Scientist: The surface in question is a patch of strands and neighbouring loops on UPF0235 protein ASD45_18415, from Hyphomicrobiales. The binder is a nanobody, numbered sequentially rather than by an antibody scheme.

The target sequence is: MNPRPWLAVAGGVMLEVRLTPKGGRDAIDGVETLSDGRSVLKVRVRAAPREGEANEALCRLIAKSLSVALRDVALTGGATSRVKRLTISGDAPRLIAALEKLGASR

The starting nanobody is: QVQLQESGGGLVQAGGSLRLSCTTSGFTDKNGLVSWFRQAPGEEREFVGAIIKIVGETYYADSVKGRFTISRDNAKNTFYLQMNSLKTEDTAVYYCAANPDPFIGFSNAKFFQYWGQGTQVTVSS

Co-folded model of the target and the binder:
């Protein structure tokens, strides 16, 4: 029994991501359970491993993939960690349906 | 510092009911989760059920589904395990455990850092 890496919360969705910089391309690679037990959405970005650049590329990719404005994607934890927490503002049922499709692709 | 304390254990007849409490302190993250585990003598700790604190969603092991219910008191930092239709196989020490990350595998005891001391539940036939 492993939770999905997203939850409906007031005003949107909370999401946990494992970010790999310099991953060849910007891509969302599905859901993974890490060795410490955390469920994450795997994300690769082309951006350099400098934290600010990779984090911004993550937010842009997530905004594009969920069809929300960039300002609706906030990094709310893990700024210096490979596992990031994002808060996405919007209609939670629609956002979760989109996340289910992204997680199922791998 | 994070602390958990179980209470409410005791002796009960098969078919009876019992409510356990898990009182948490020092644990302010609304995003985390609480899980209940149990351990019979000579066995590994077994998952019973979990609640994700911020959304209130609950999950149960198949062996207790429909008989046990997890709830919380929003005012008291307390989580409850209501155990109905108890069977002798439910005899165990019951533990509550917590993790601040709601996305961990909540059914695996090794992913929990914070544990109560346990409370004994004994179900007699």
């Amino acid at each position: 029994m492993n939770p999905r890496p997203w939850l409906a919360v007031a005003g949107g969705v909370m999401l946990e991501v494992r970010l790999t910089p310099k991953g060849g391309r910007d891509a969302i690679d599905g859901v993974e359970t890490l060795s410490d037990g955390r469920s994450v959405l795997k994300v690769r970005v082309r951006a350099a491993p400098r934290e600010g650049e990779a984090n911004e590329a993550l937010c842009r990719l997530i905004a594009k993939s969920l069809s929300v404005a960039l300002r609706d994607v906030a990094l709310t934890g893990g700024a210096t960690s490979r596992v990031k927490r994002l808060t996405i503002s919007g209609d939670a049922p629609r956002l979760i349906a989109a996340l289910e499709k992204l997680g199922a692709s791998r | 510092q994070v602390q958990l304390q179980e209470s409410g254990g005791g002796l009960v007849q098969a078919g009876g009911s019992l409510r356990l409490s898990c009182t948490t302190s020092g644990f302010t993250d609304k995003n985390g989760l609480v899980s209940w585990f149990r351990q019979a003598p000579g066995e590994e700790r077994e998952f019973v059920g979990a609640i994700i604190k911020i959304v209130g969603e609950t999950y149960y092991a198949d062996s207790v589904k429909g008989r046990f219910t997890i709830s919380r008191d929003n005012a008291k930092n307390t989580f409850y395990l209501q155990m109905n239709s108890l069977k002798t196989e439910d005899t165990a020490v019951y533990y509550c455990a917590a993790n601040p990350d709601p996305f961990i595998g909540f059914s695996n005891a090794k992913f929990f850092q914070y544990w109560g001391q346990g409370t004994q539940v004994t179900v007699s036939s």

Colleague: All structures and mutation effects here come from computational prediction, not measurement. Each candidate is built on, and compared with, the incumbent, the best design so far.

Scientist: Take D to S at position 101, in the binder's CDR3. The start has no reliable pose to read contacts from. Does the mutation hurt or help binding?

Colleague: It is predicted to help, and carries forward. S101 hydrogen-bonds to target E16 and rests against R38. Aspartate's negative charge probably sits poorly beside that glutamate, whereas a small hydroxyl can pair with it.

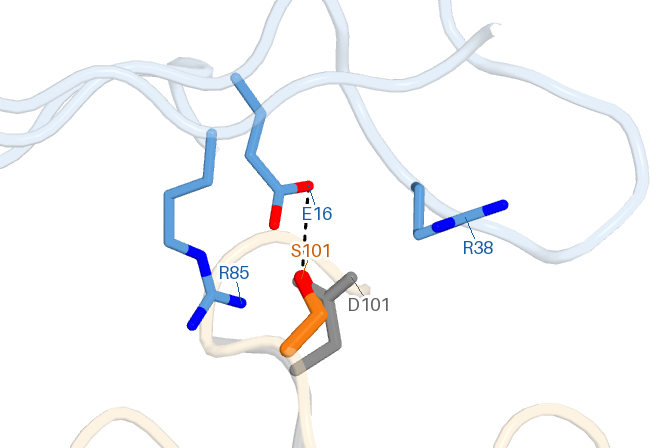
D to S at position 101, old side chain gray and new orange, with target E16, R38 and R85 in blue. The close-ups each come from a single predicted structure, whose polar contacts are dashed; the text counts only contacts that most of the models share.

Scientist: In CDR3, G105 only grazes target M1, P3 and G37. Does G to N at position 105 leave affinity intact?

Colleague: Predicted affinity actually increases, so N105 stays. It grazes the same residues, leaving the gain unexplained by contacts.

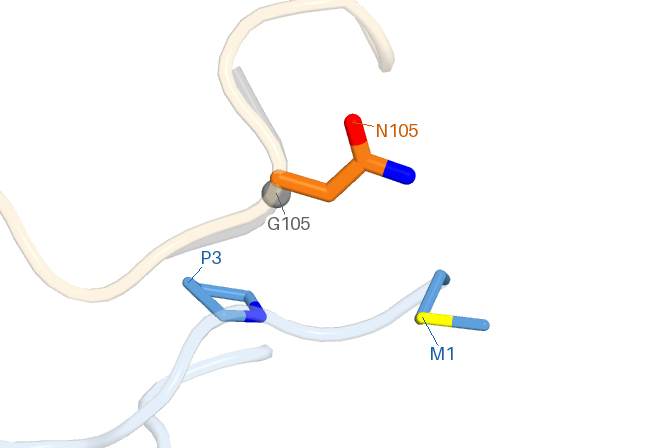
G to N at position 105, with target M1 and P3.

Scientist: CDR3's I104 lies against target G37 and R38. Would I to V at position 104 bind less well than the incumbent?

Colleague: No, about as well in the prediction, and I104 remains. Valine keeps both contacts, suggesting that isoleucine's extra carbon contributes little.

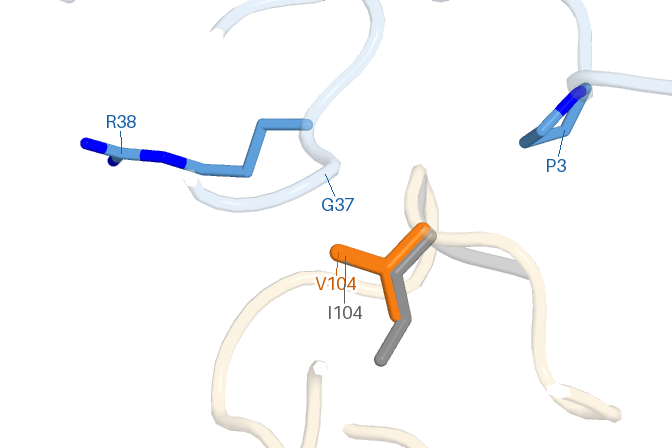
I to V at position 104, with target P3, G37 and R38.

Scientist: In CDR2, V55 meets target L7 and V9. Good or bad for binding: V to A at position 55?

Colleague: Bad, as modelled. Alanine loses V9 and only brushes L7, probably too short to cover these hydrophobic side chains.

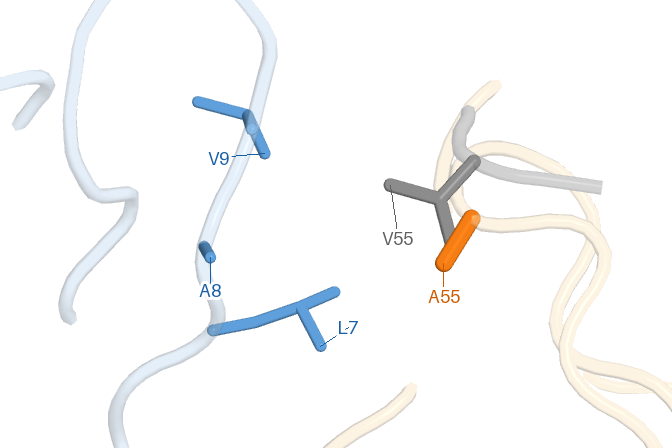
V to A at position 55, with target L7, A8 and V9.

Scientist: CDR3's F103 nestles among target P5, W6, L7, M14 and E16, and its backbone hydrogen-bonds to that of S39. Does F to S at position 103 hurt or help?

Colleague: It hurts predicted binding greatly, and no reliable pose remains. A small polar serine presumably cannot fill the largely hydrophobic space the ring occupies.

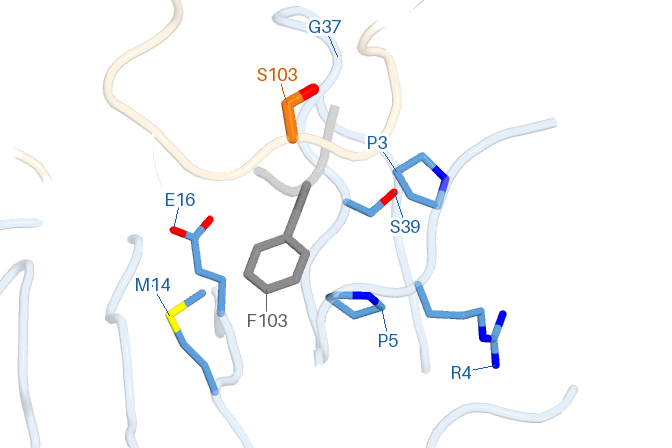
F to S at position 103, laid onto the earlier design's pose, with target residues including P5, M14, E16 and S39.

Scientist: Does I to R at position 104, replacing the isoleucine against target G37 and R38, leave affinity intact?

Colleague: No, computed affinity drops steeply, and the binder's placement becomes uncertain. A positive charge beside target R38 may be repelled.

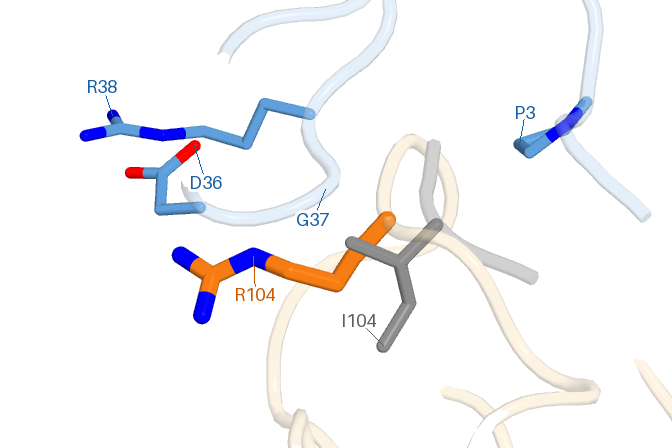
I to R at position 104, with target P3, D36, G37 and R38.

Scientist: In CDR1, N31 contacts target M14 and R85. Would N to Y at position 31 bind less well?

Colleague: No, it is predicted to bind better, and becomes the incumbent. Y31 lies against target V9 and M14. Binder I52 gains contact with target L7, and binder F103 with target L15, while binder D29 loses its salt bridge to target R85. The added hydrophobic packing seems to outweigh that loss.

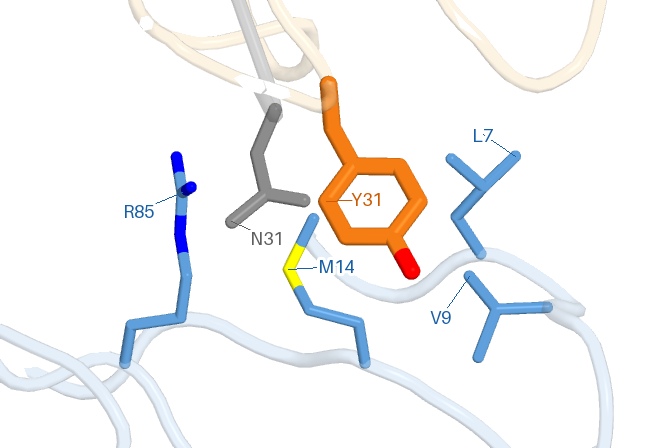
N to Y at position 31, with target L7, V9, M14 and R85.

Scientist: Binder F103 now touches target P5, W6, L7, M14, L15 and E16. Good or bad: F to W at position 103?

Colleague: Very bad for predicted binding, with no trustworthy pose. Tryptophan is also aromatic, but its double ring is probably too large here.

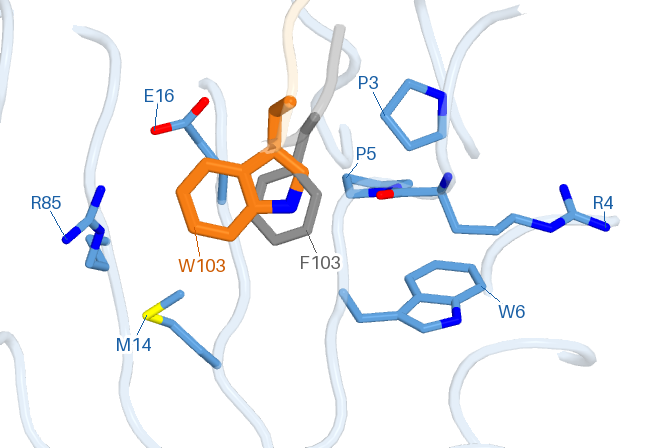
F to W at position 103, with target residues including P5, W6, M14 and E16.

Scientist: F to Y at position 103 adds just a hydroxyl to the ring in that same cluster. Does it hurt or help?

Colleague: It hurts badly in the prediction. Y103 keeps the backbone bond to target S39 and much of the packing, but loses L7 and L15. Binder P102 picks up target L7, while binder S101 loses its hydrogen bond to target E16. Accommodating the hydroxyl may shift the loop.

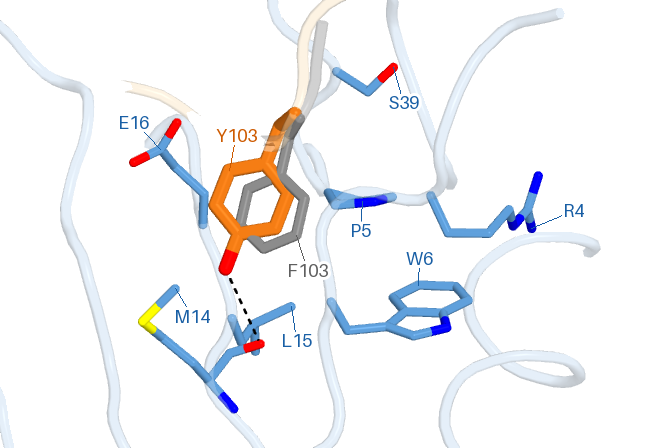
F to Y at position 103, with target residues including W6, M14, L15, E16 and S39.

Scientist: CDR3's F111 rests on target D36 and G37. Does F to Y at position 111 leave affinity intact?

Colleague: Yes, predicted affinity is about the same, and the incumbent stands. Both contacts persist, so this site appears to have room for a hydroxyl without benefiting from one.

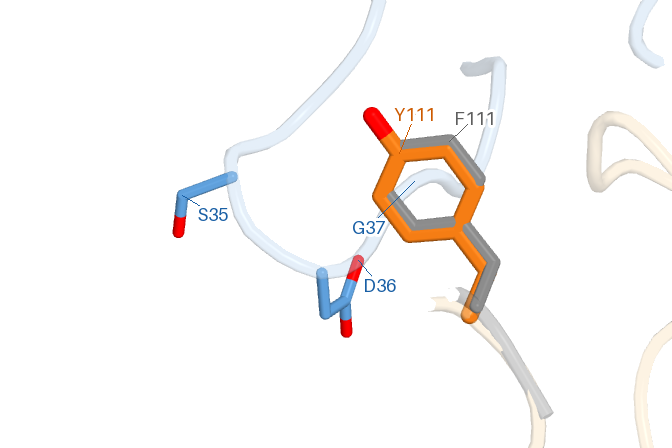
F to Y at position 111, with target S35, D36 and G37.

Scientist: Binder S101 hydrogen-bonds to target E16 and touches R38. Would S to W at position 101 bind less well?

Colleague: Yes, far less well, as modelled. W101 still touches R38 but loses the E16 bond. Binder F103 loses target L15, though binder N105 gains a hydrogen bond to target M1's backbone. The bulky ring likely sacrifices a polar pairing and disturbs nearby packing.

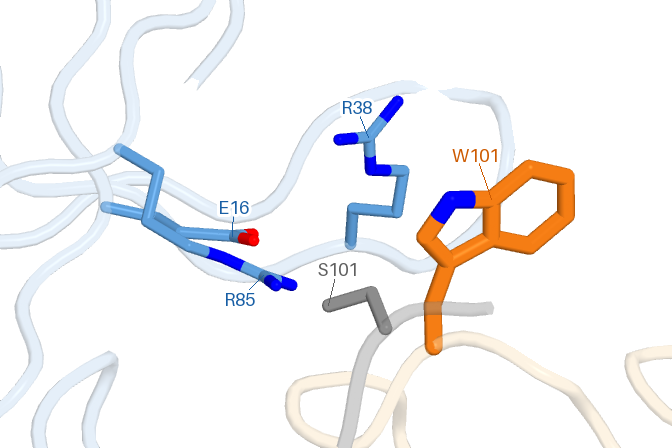
S to W at position 101, with target E16, R38 and R85.

Scientist: CDR3's P102 sits against target M14. Good or bad: P to A at position 102?

Colleague: Bad for computed binding. A102 makes no lasting contact. Binder Y31 trades target V9 for R85, binder V55 picks up target V9, and binder F103 loses target L15. Proline may both supply packing and hold the loop's shape.

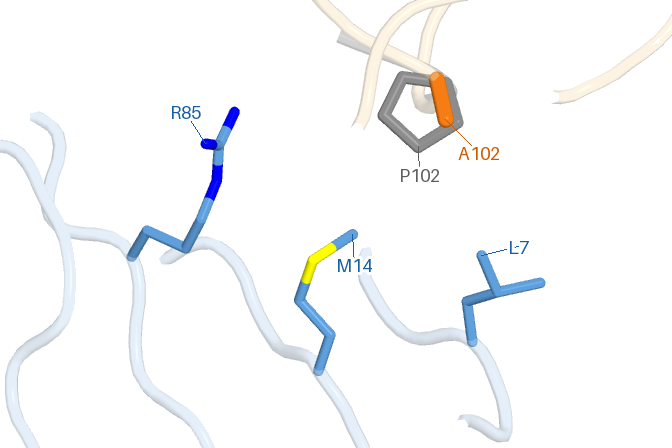
P to A at position 102, with target L7, M14 and R85.

Scientist: Does I to W at position 104, at the contact with target G37 and R38, hurt or help?

Colleague: It is predicted to hurt severely, leaving no dependable pose. Tryptophan may be too bulky to lie against this stretch of the target.

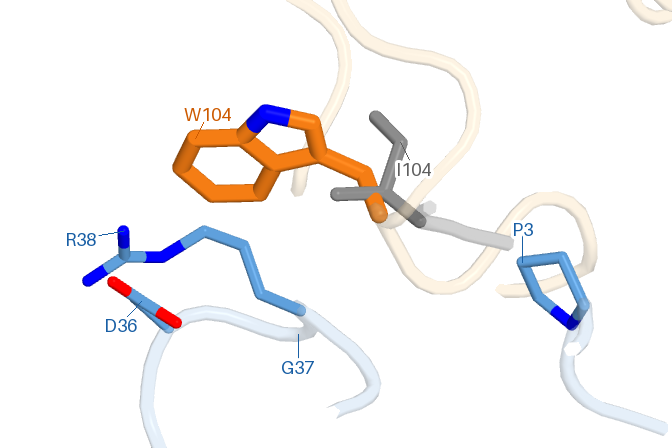
I to W at position 104, with target P3, D36, G37 and R38.

Scientist: Binder N105 now lightly brushes target N2, P3 and G37. Does N to F at position 105 leave affinity intact?

Colleague: No, expected affinity drops. F105 settles against target M1, N2 and P3, but binder F103 loses target L15. Packing against a possibly mobile chain end may not repay a poorer fit at the centre.

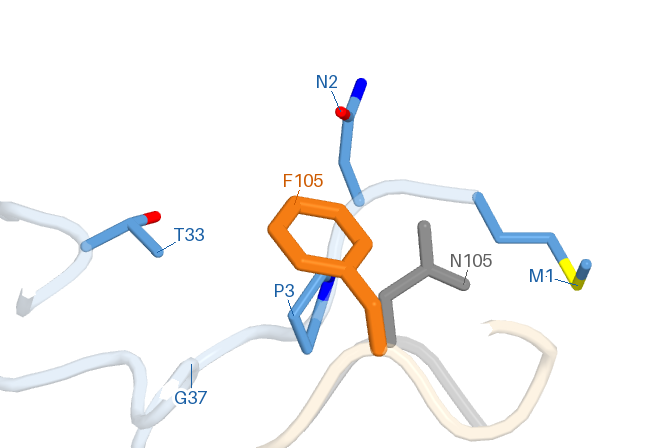
N to F at position 105, with target M1, N2, P3, T33 and G37.

Scientist: Would I to M at position 104, changing the side chain on target G37 and R38, bind less well?

Colleague: Yes, far less well by prediction. M104 keeps both contacts, and binder N105 gains hydrogen bonds to target N2 and the G37 backbone, while binder S101 loses target R38. Methionine's flexibility may be costly, but the contacts do not explain so large a drop.

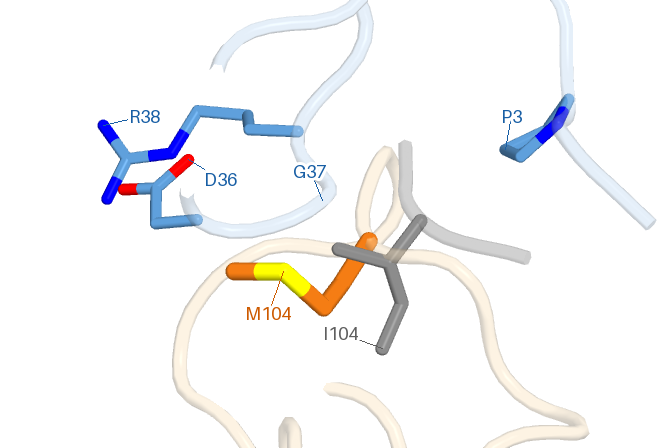
I to M at position 104, with target P3, D36, G37 and R38.

Scientist: CDR3's F106 has no consistent contact with the target. Good or bad: F to M at position 106?

Colleague: Good for predicted binding, and M106 joins the incumbent. It has no consistent contact either, so the effect may be indirect, perhaps through loop shape.

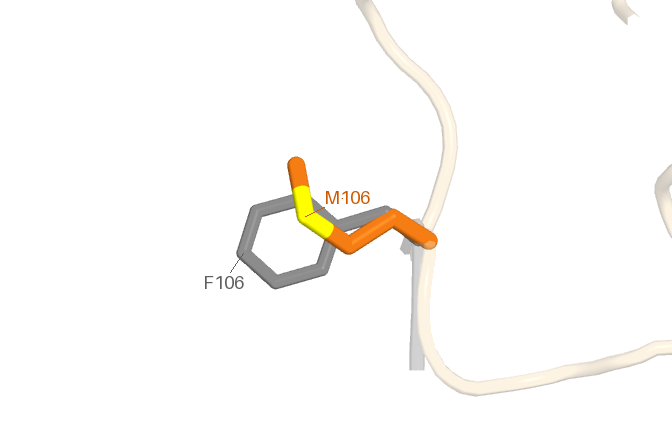
F to M at position 106, with no target residue close enough to draw.

Scientist: Does F to I at position 103 hurt or help? It replaces the ring among target P5, W6, L7, M14, L15 and E16.

Colleague: It hurts modelled binding greatly, and no convincing pose emerges. Hydrophobicity alone seems insufficient, since a branched side chain cannot reproduce a flat ring's shape.

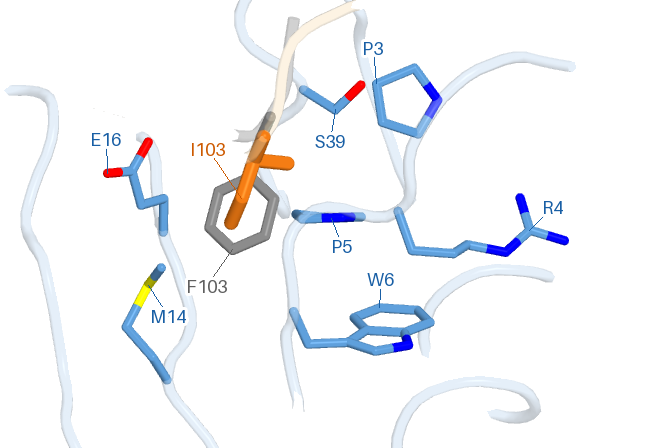
F to I at position 103, with target residues including P5, W6, M14 and E16.

Scientist: The backbone of CDR3's P100 hydrogen-bonds to target R85. Does P to L at position 100 leave affinity intact?

Colleague: No, predicted affinity drops. L100 loses that bond and only skims R85, although binder D29 regains its salt bridge there. Proline's rigidity probably orients the backbone for the hydrogen bond.

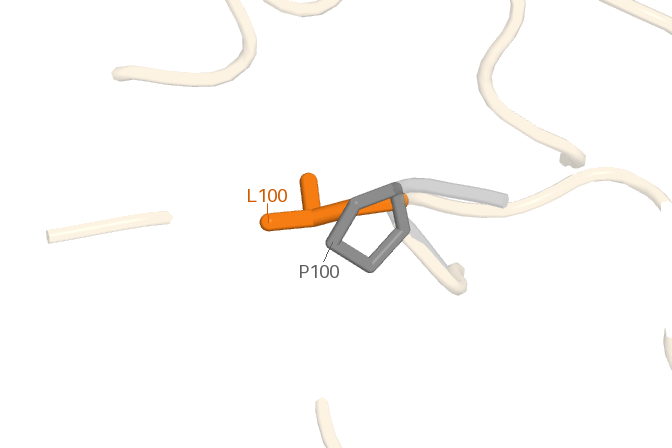
P to L at position 100, with no target residue close enough to draw.

Scientist: Would I to F at position 104, replacing the isoleucine on target G37 and R38, bind less well?

Colleague: No, this candidate is expected to bind about as well, so I104 stays. F104 touches target D36 as well as G37 and R38. Binder D29 gains the salt bridge to target R85, while binder S101 loses target R38. These changes may offset each other, and size alone evidently does not decide what fits here.

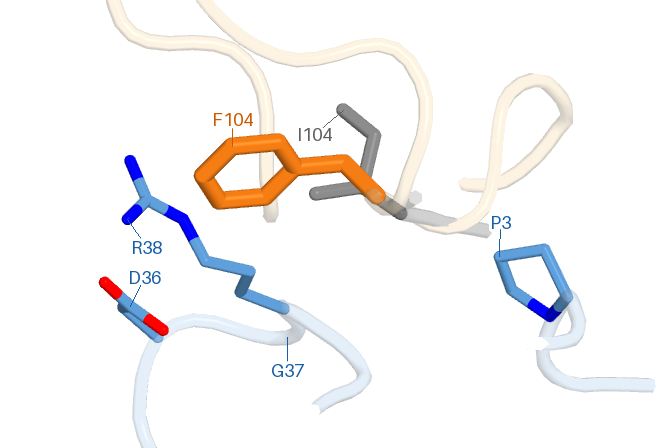
I to F at position 104, with target P3, D36, G37 and R38.

Scientist: Which design is best overall?

Colleague: The one combining N to Y at position 31, D to S at position 101, G to N at position 105 and F to M at position 106. It has a confidently modelled interface and is predicted to bind far better than the start.

Its sequence is: QVQLQESGGGLVQAGGSLRLSCTTSGFTDKYGLVSWFRQAPGEEREFVGAIIKIVGETYYADSVKGRFTISRDNAKNTFYLQMNSLKTEDTAVYYCAANPSPFINMSNAKFFQYWGQGTQVTVSS

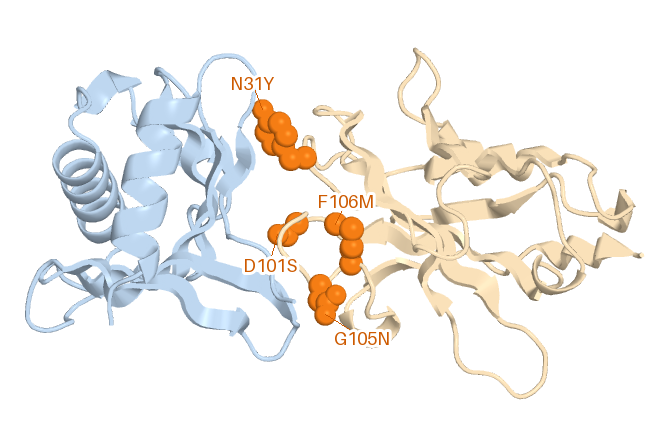
The whole final complex, target pale blue and binder pale orange, with side chains that differ from the start as orange spheres.

Scientist: What does this target want from a binder?

Colleague: The predictions favor an interface carried by CDR3 and centred on F103, with its ring among target P5, W6, L7, M14, L15 and E16 and its backbone bonded to S39. Beside it, they favor a small, neutral hydrogen-bonding side chain at binder position 101 for target E16, and prolines at 100 and 102, meeting target R85 and M14 respectively.

Around that centre, binder Y31 and I52 cover hydrophobic target L7, V9 and M14, and valine is preferred to alanine at binder position 55. Along target D36 to R38, isoleucine, valine or phenylalanine serves at binder position 104, and phenylalanine or tyrosine at 111. Binder N105 and M106 are favored for reasons the contacts do not reveal.

The predictions argue against replacing the binder's F103, even with another aromatic, or either of those prolines. They also disfavor aspartate or tryptophan at 101, arginine, tryptophan or methionine at 104, and phenylalanine at 105, despite its closer contact with the target.